Mutating a minibinder against a DUF2914 domain

The target is a DUF2914 domain-containing protein from Balneolaceae.

Target sequence: MKKITLTLVFISLFAISELHAQQQLELSTIQFGTAVENRELVGADSTFSTDVGTVFCYTHVTGGQDTTEIAHVWYYQDEEKARVSLGVRSSDWRTWSSKKILPTWAGEWNVRVEDAEGNVLGSSSFIINE

Starting binder sequence: QYYLKPPKGASAAKKLEYLYDQIEKNPEFLSTPSEKARIIKEEIIEYALEQAKKHNDPKIIKSAEFVIKEALSLQ

All structures and outcomes here are computed, not measured, and real binding may differ.

Round 1. The binder's Ala13, in helix 1, rests against the target's Thr104. What does A13E do? Prediction: The variant comes out behind, so the starting design remains the parent sequence. Glu13 still meets Thr104, but the binder's Glu17 loses its hydrogen bond to the target's Trp105, perhaps disturbed by the added charge nearby.

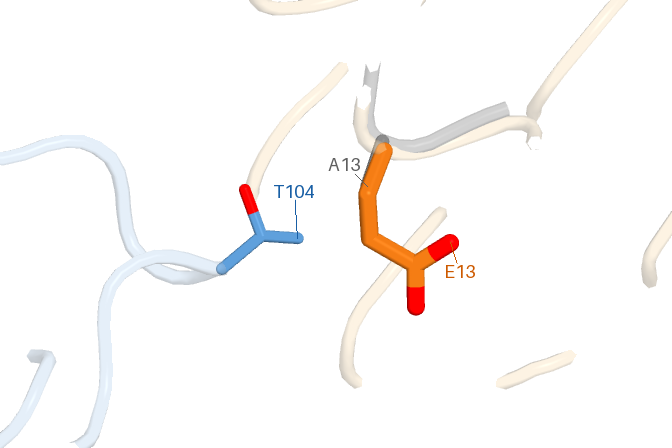
A13E beside target Thr104, with old side chains gray, new ones orange and target residues blue. Only one of the repeated predictions is pictured each time, with dashes for its possible hydrogen bonds; the description keeps to bonds found in a majority of the models.

Round 2. Tyr20 (helix 1) lies against the target's Leu102 and Trp105, while Glu70 (helix 4) forms a salt bridge with its Lys100. How do Y20F and E70D fare together? Prediction: Affinity is higher, and both mutations enter the parent sequence. Phe20 additionally reaches Lys100, Asp70 keeps the bridge, and the binder's Phe66 gains the target's Gly53. Dropping the hydroxyl may suit this greasy patch, though neither mutation is tested alone here.

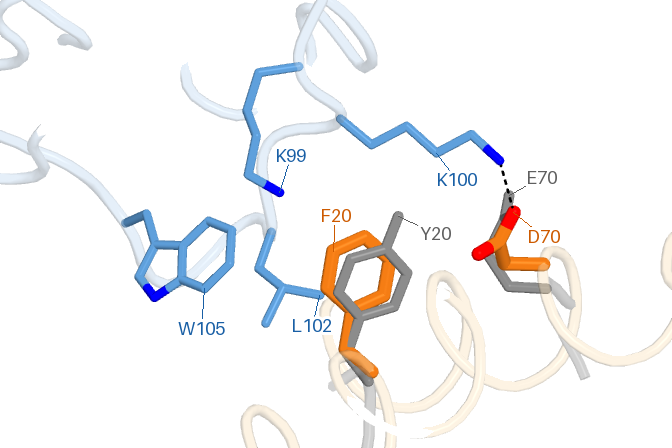
Y20F and E70D with target Lys100, Leu102 and Trp105.

Round 3. Glu17 (helix 1) pairs with the target's Lys81 and hydrogen-bonds to Trp105, close to the like-charged Glu79. Phe20 covers Lys100, Leu102 and Trp105. What follows from E17K with F20W? Prediction: Binding is greatly diminished, with no reliable placement of the binder. Charge reversal, extra bulk or both could be responsible.

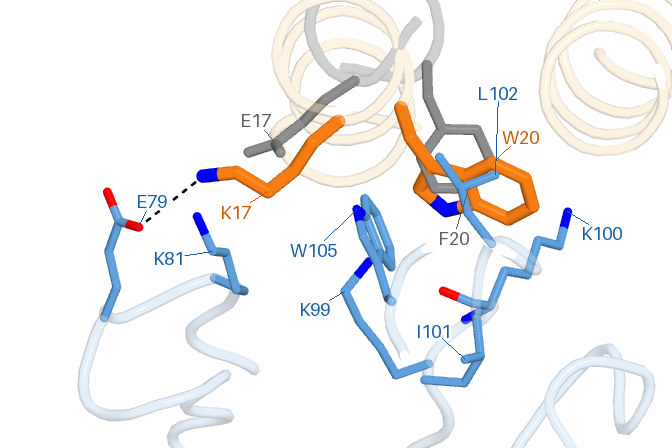
E17K and F20W near target Glu79, Lys81, Leu102 and Trp105.

Round 4. Phe66 (helix 4) sits among the target's Gly53, Lys100, Leu102 and Pro103. What is the effect of F66Y? Prediction: This is a poorer predicted binder. Tyr66 hydrogen-bonds to the Gly53 backbone, while the binder's Ser63 gains a bond to the Thr104 backbone but leaves Pro103. The new bonds may not repay the cost of burying a hydroxyl.

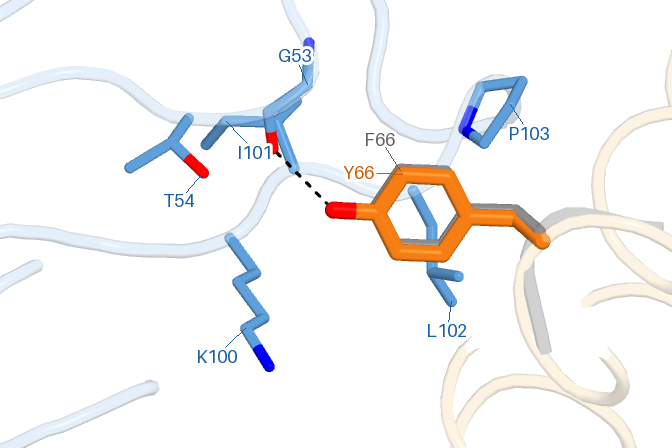
F66Y among target Gly53, Lys100, Leu102 and Pro103.

Round 5. Glu17 lies by the target's Glu79, Lys81 and Trp105. What about E17R alone? Prediction: The variant falls far behind, and its docking is uncertain. Losing the salt bridge and facing Lys81 with a positive charge probably outweighs any attraction to Glu79.

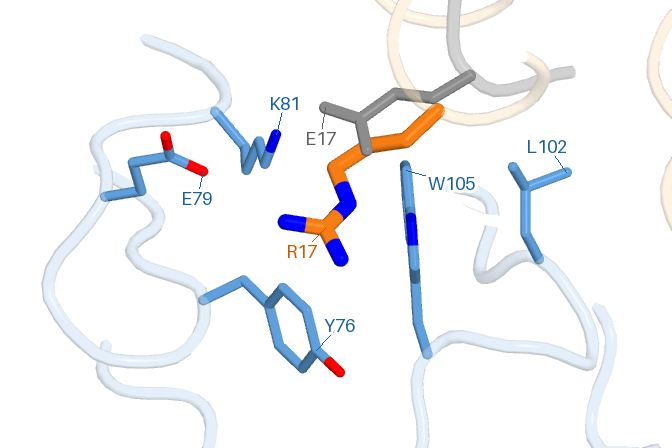
E17R near target Glu79, Lys81 and Trp105.

Round 6. Glu24 (helix 1) bridges to the target's Lys99, and Asp70 to Lys100. How does E24Y with D70E compare? Prediction: Affinity is much lower. Glu70 keeps its bridge, but Tyr24 only grazes Lys100, making the lost Lys99 pairing the likelier cause.

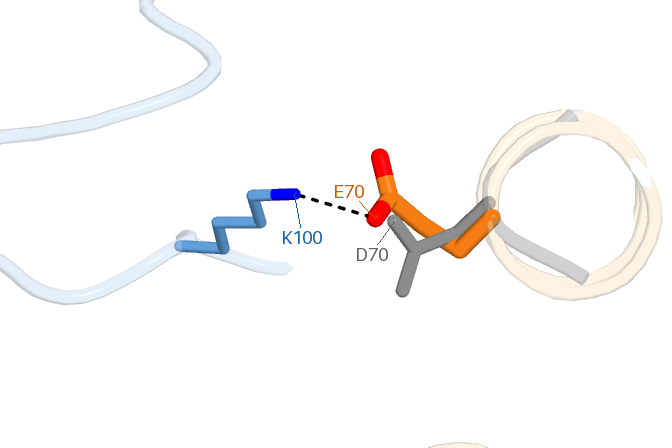
D70E beside target Lys100.

Round 7. Lys62 (helix 4) pairs with the target's Asp51 and leans on Pro103. What does K62H do? Prediction: Binding diminishes sharply. His62 touches both and hydrogen-bonds to Asp51, and the binder's Lys59 gains Thr104. Mostly neutral histidine seems a poor substitute for lysine's full charge.

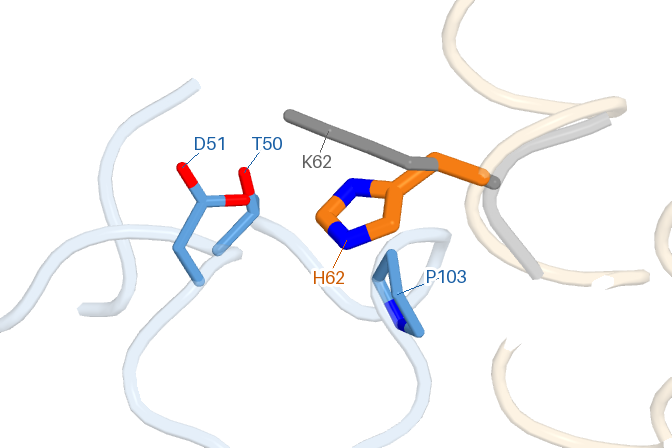
K62H with target Asp51 and Pro103.

Round 8. Phe20 contacts the target's Lys100, Leu102 and Trp105, and Glu24 its Lys99. Where do F20I and E24L leave the design? Prediction: It comes out far behind, without a dependable binding position. Leucine cannot form the salt bridge, and isoleucine's branching may fit poorly.

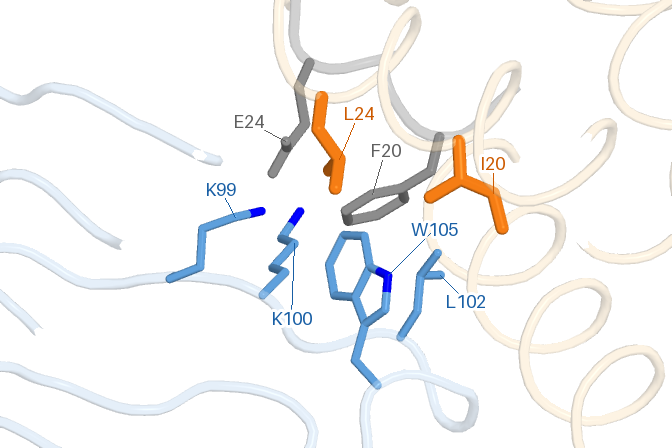
F20I and E24L, overlaid on the earlier design's pose, near target Lys99, Lys100, Leu102 and Trp105.

Round 9. Phe20 and Asp70 both touch the target's Lys100, with Phe20 also against Leu102 and Trp105. What happens with F20E and D70E? Prediction: The binder is far poorer and cannot be placed with confidence. A charge on that hydrophobic patch is the probable culprit.

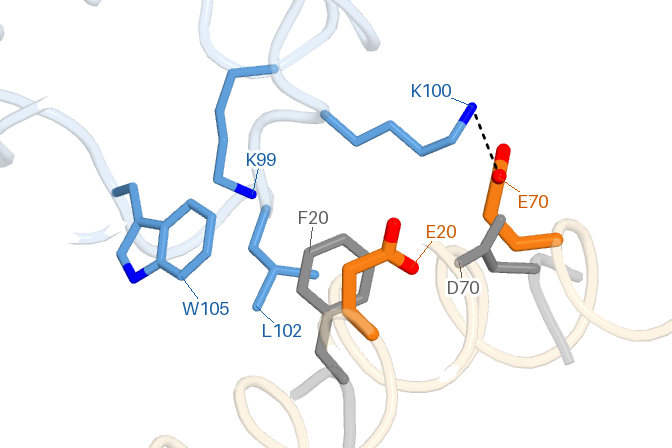
F20E and D70E with target Lys100, Leu102 and Trp105.

Round 10. Phe20 covers the target's Lys100, Leu102 and Trp105, and Glu24 pairs with Lys99. How do F20L and E24S fare? Prediction: Affinity drops steeply. The binder's Glu17 settles against Lys81 and its Ser63 leaves Pro103. Leu20 retains phenylalanine's partners, whereas Ser24 merely brushes Lys100, which again points to the missing Lys99 bridge.

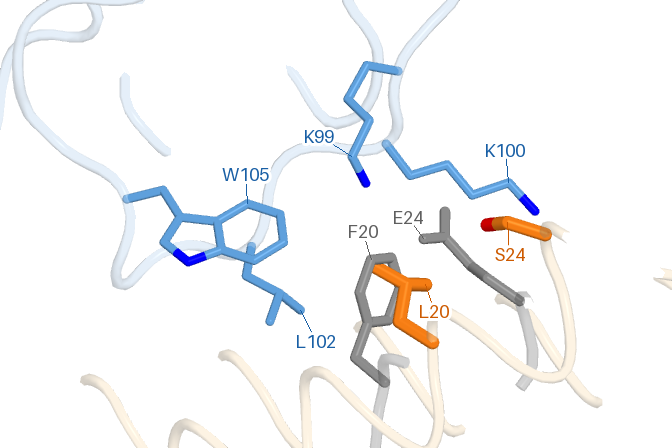
F20L and E24S with target Lys99, Lys100, Leu102 and Trp105.

Round 11. Asp70 forms a salt bridge with the target's Lys100. What does D70E do by itself? Prediction: It boosts binding and joins the parent sequence. The contacts are unchanged, though glutamate's longer reach or greater helix preference may help. This suggests that Y20F drove the gain in round 2, and that E24Y and F20E drove the losses in rounds 6 and 9.

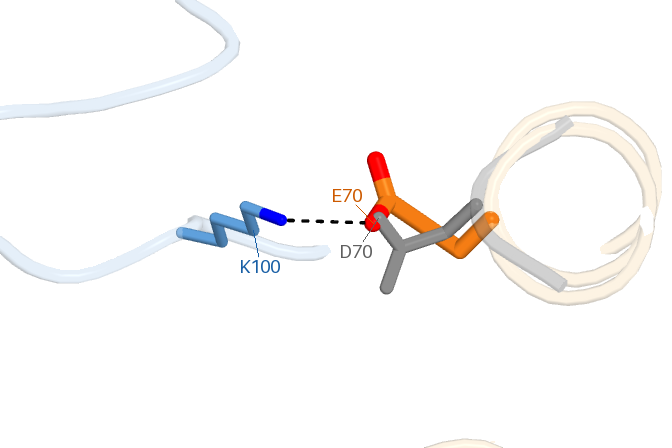
D70E next to target Lys100.

Round 12. Ser63 (helix 4) touches the target's Pro103 and hydrogen-bonds to Thr104, while Phe20 meets Lys100, Leu102 and Trp105. What comes of F20W with S63P? Prediction: The pair lands far behind, with no trustworthy complex. Proline may distort the helix, and tryptophan may be too large.

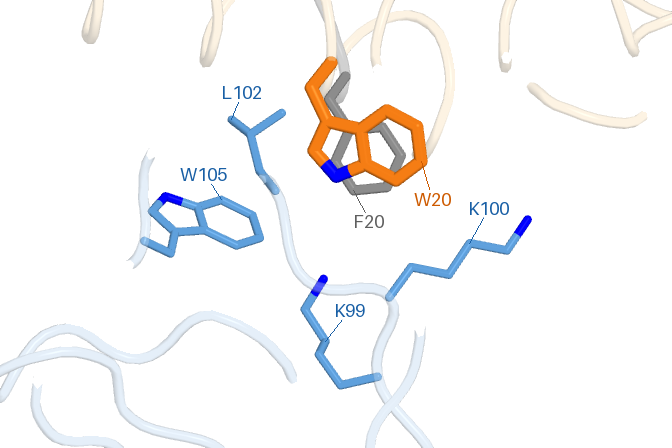
F20W near target Lys100, Leu102 and Trp105.

Round 13. Phe20 and Ser63 contact the target's stretch from Lys100 to Trp105. What about F20R with S63A? Prediction: Affinity is far lower, and the binder's position is unresolved. Arginine brings positive charge near Lys100 and alanine lacks the hydroxyl for Thr104, so either could contribute.

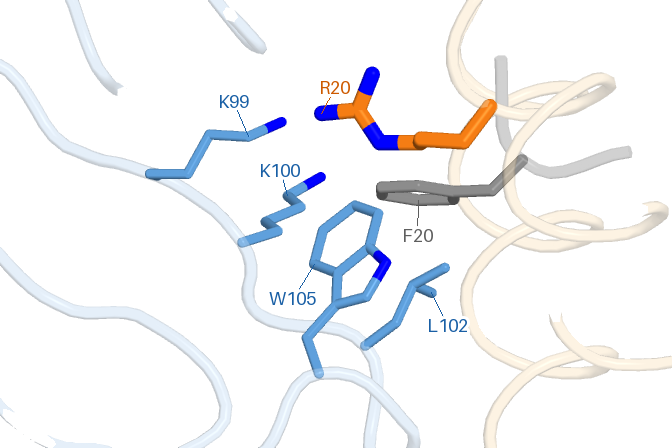
F20R near target Lys100, Leu102 and Trp105.

Round 14. Glu17 engages the target's Lys81 and Trp105, and Ser63 its Pro103 and Thr104. How do E17M and S63E compare? Prediction: They greatly diminish binding, leaving no convincing docked arrangement. Methionine forfeits the salt bridge, and glutamate may crowd the target's loop.

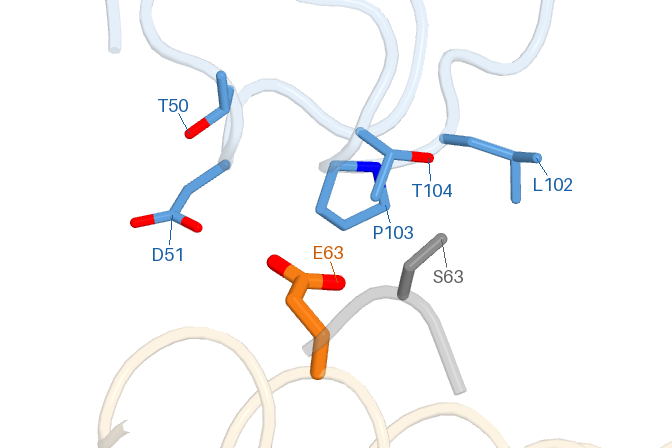
S63E, overlaid on the earlier design's pose, near target Pro103 and Thr104.

Round 15. Phe20 lies against the target's Lys100, Leu102 and Trp105, while Glu46 (helix 3) makes no lasting target contact. What do F20L and E46K do? Prediction: The variant comes out ahead and becomes the parent sequence. Leu20 keeps the same partners, and Lys46 stays off the interface. The binder's Glu24 now touches Lys100 and hydrogen-bonds to its backbone. Glu17 settles against Lys81 but loses its Trp105 hydrogen bond, Ala13 leaves Thor104's side, and Ser63 leaves Pro103. The smaller leucine may let helix 1 reseat, but the credit cannot be divided between the mutations.

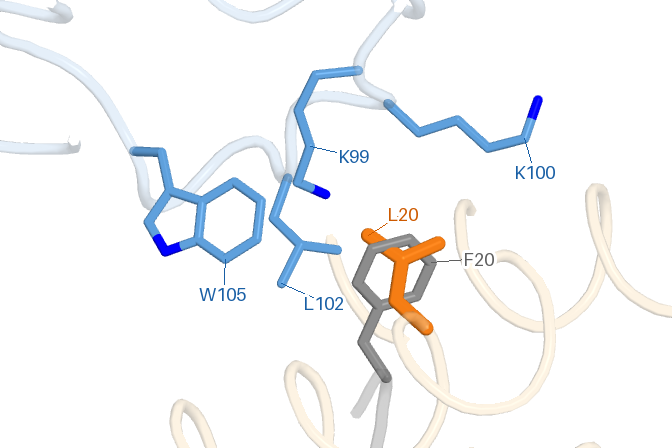
F20L with target Lys100, Leu102 and Trp105.

Round 16. Leu16 (helix 1) skims the target's Leu102, while Glu24 holds Lys99 and the Lys100 backbone. What follows from L16Q with E24F? Prediction: This is a much poorer predicted binder. Gln16 still skims Leu102, and Phe24 touches Lys100 without the salt bridge or hydrogen bond. Those losses probably matter, though Gln16 could also unsettle the binder's fold.

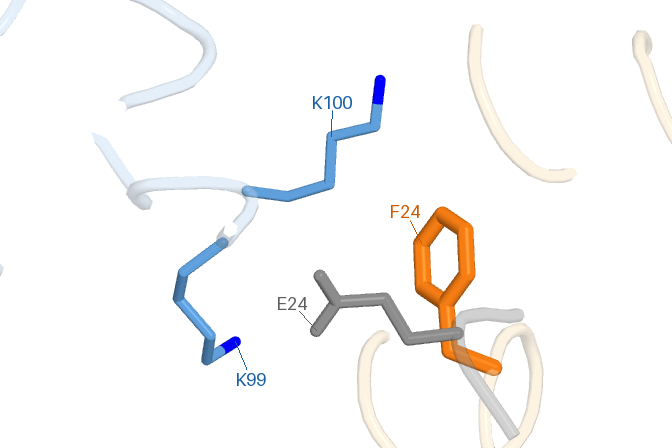
E24F beside target Lys99 and Lys100.

Round 17. Glu24 engages the target's Lys99 and Lys100, and Phe66 its Gly53, Lys100, Leu102 and Pro103. How do E24P and F66Y fare? Prediction: Affinity is much lower. Pro24 loses steady contact with the target and may distort its helix. Tyr66 again bonds to the Gly53 backbone, but was already unfavorable alone in round 4.

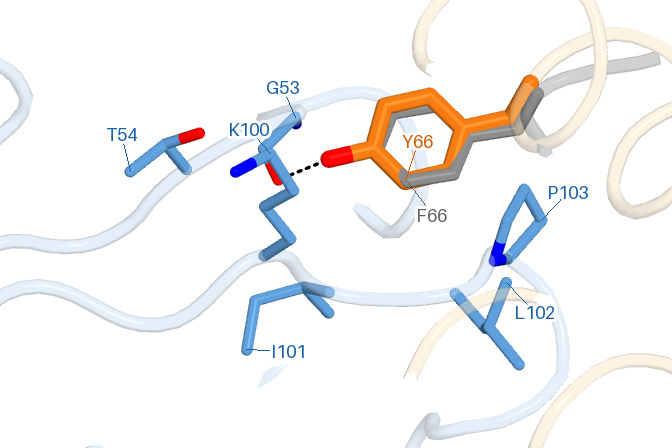
F66Y with target Gly53, Lys100, Leu102 and Pro103.

The best design is that of round 15. It differs from the start by Y20L and E46K, and is a far better predicted binder.

Final binder sequence: QYYLKPPKGASAAKKLEYLLDQIEKNPEFLSTPSEKARIIKEEIIKYALEQAKKHNDPKIIKSAEFVIKEALSLQ

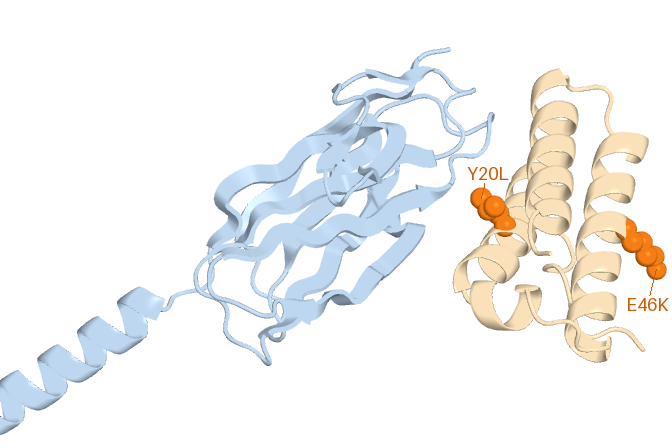
The final complex, with the target pale blue, the binder pale orange and side chains that differ from the start as orange spheres.

Against this target, the predictions favor a hydrophobic center ringed by complementary charges. Binder position 20 suits leucine or phenylalanine against the target's Leu102 and Trp105, and position 66 suits phenylalanine over tyrosine beside Gly53 and Pro103. Around them, the binder's Glu17, Glu24 and Glu70 pair with the target's Lys81, Lys99 and Lys100, respectively, and its Lys62 with Asp51. The binder's Lys14 also bridges to Glu79, though it was never varied.

The predictions disfavor giving up these salt bridges, shortening Glu70 to aspartate, putting glutamate at position 13, or placing a charge or tryptophan at position 20. Every variant replacing Ser63 also comes out behind. The evidence on Ser63, Glu24 and position 20 is less certain, because those positions only ever changed alongside another mutation.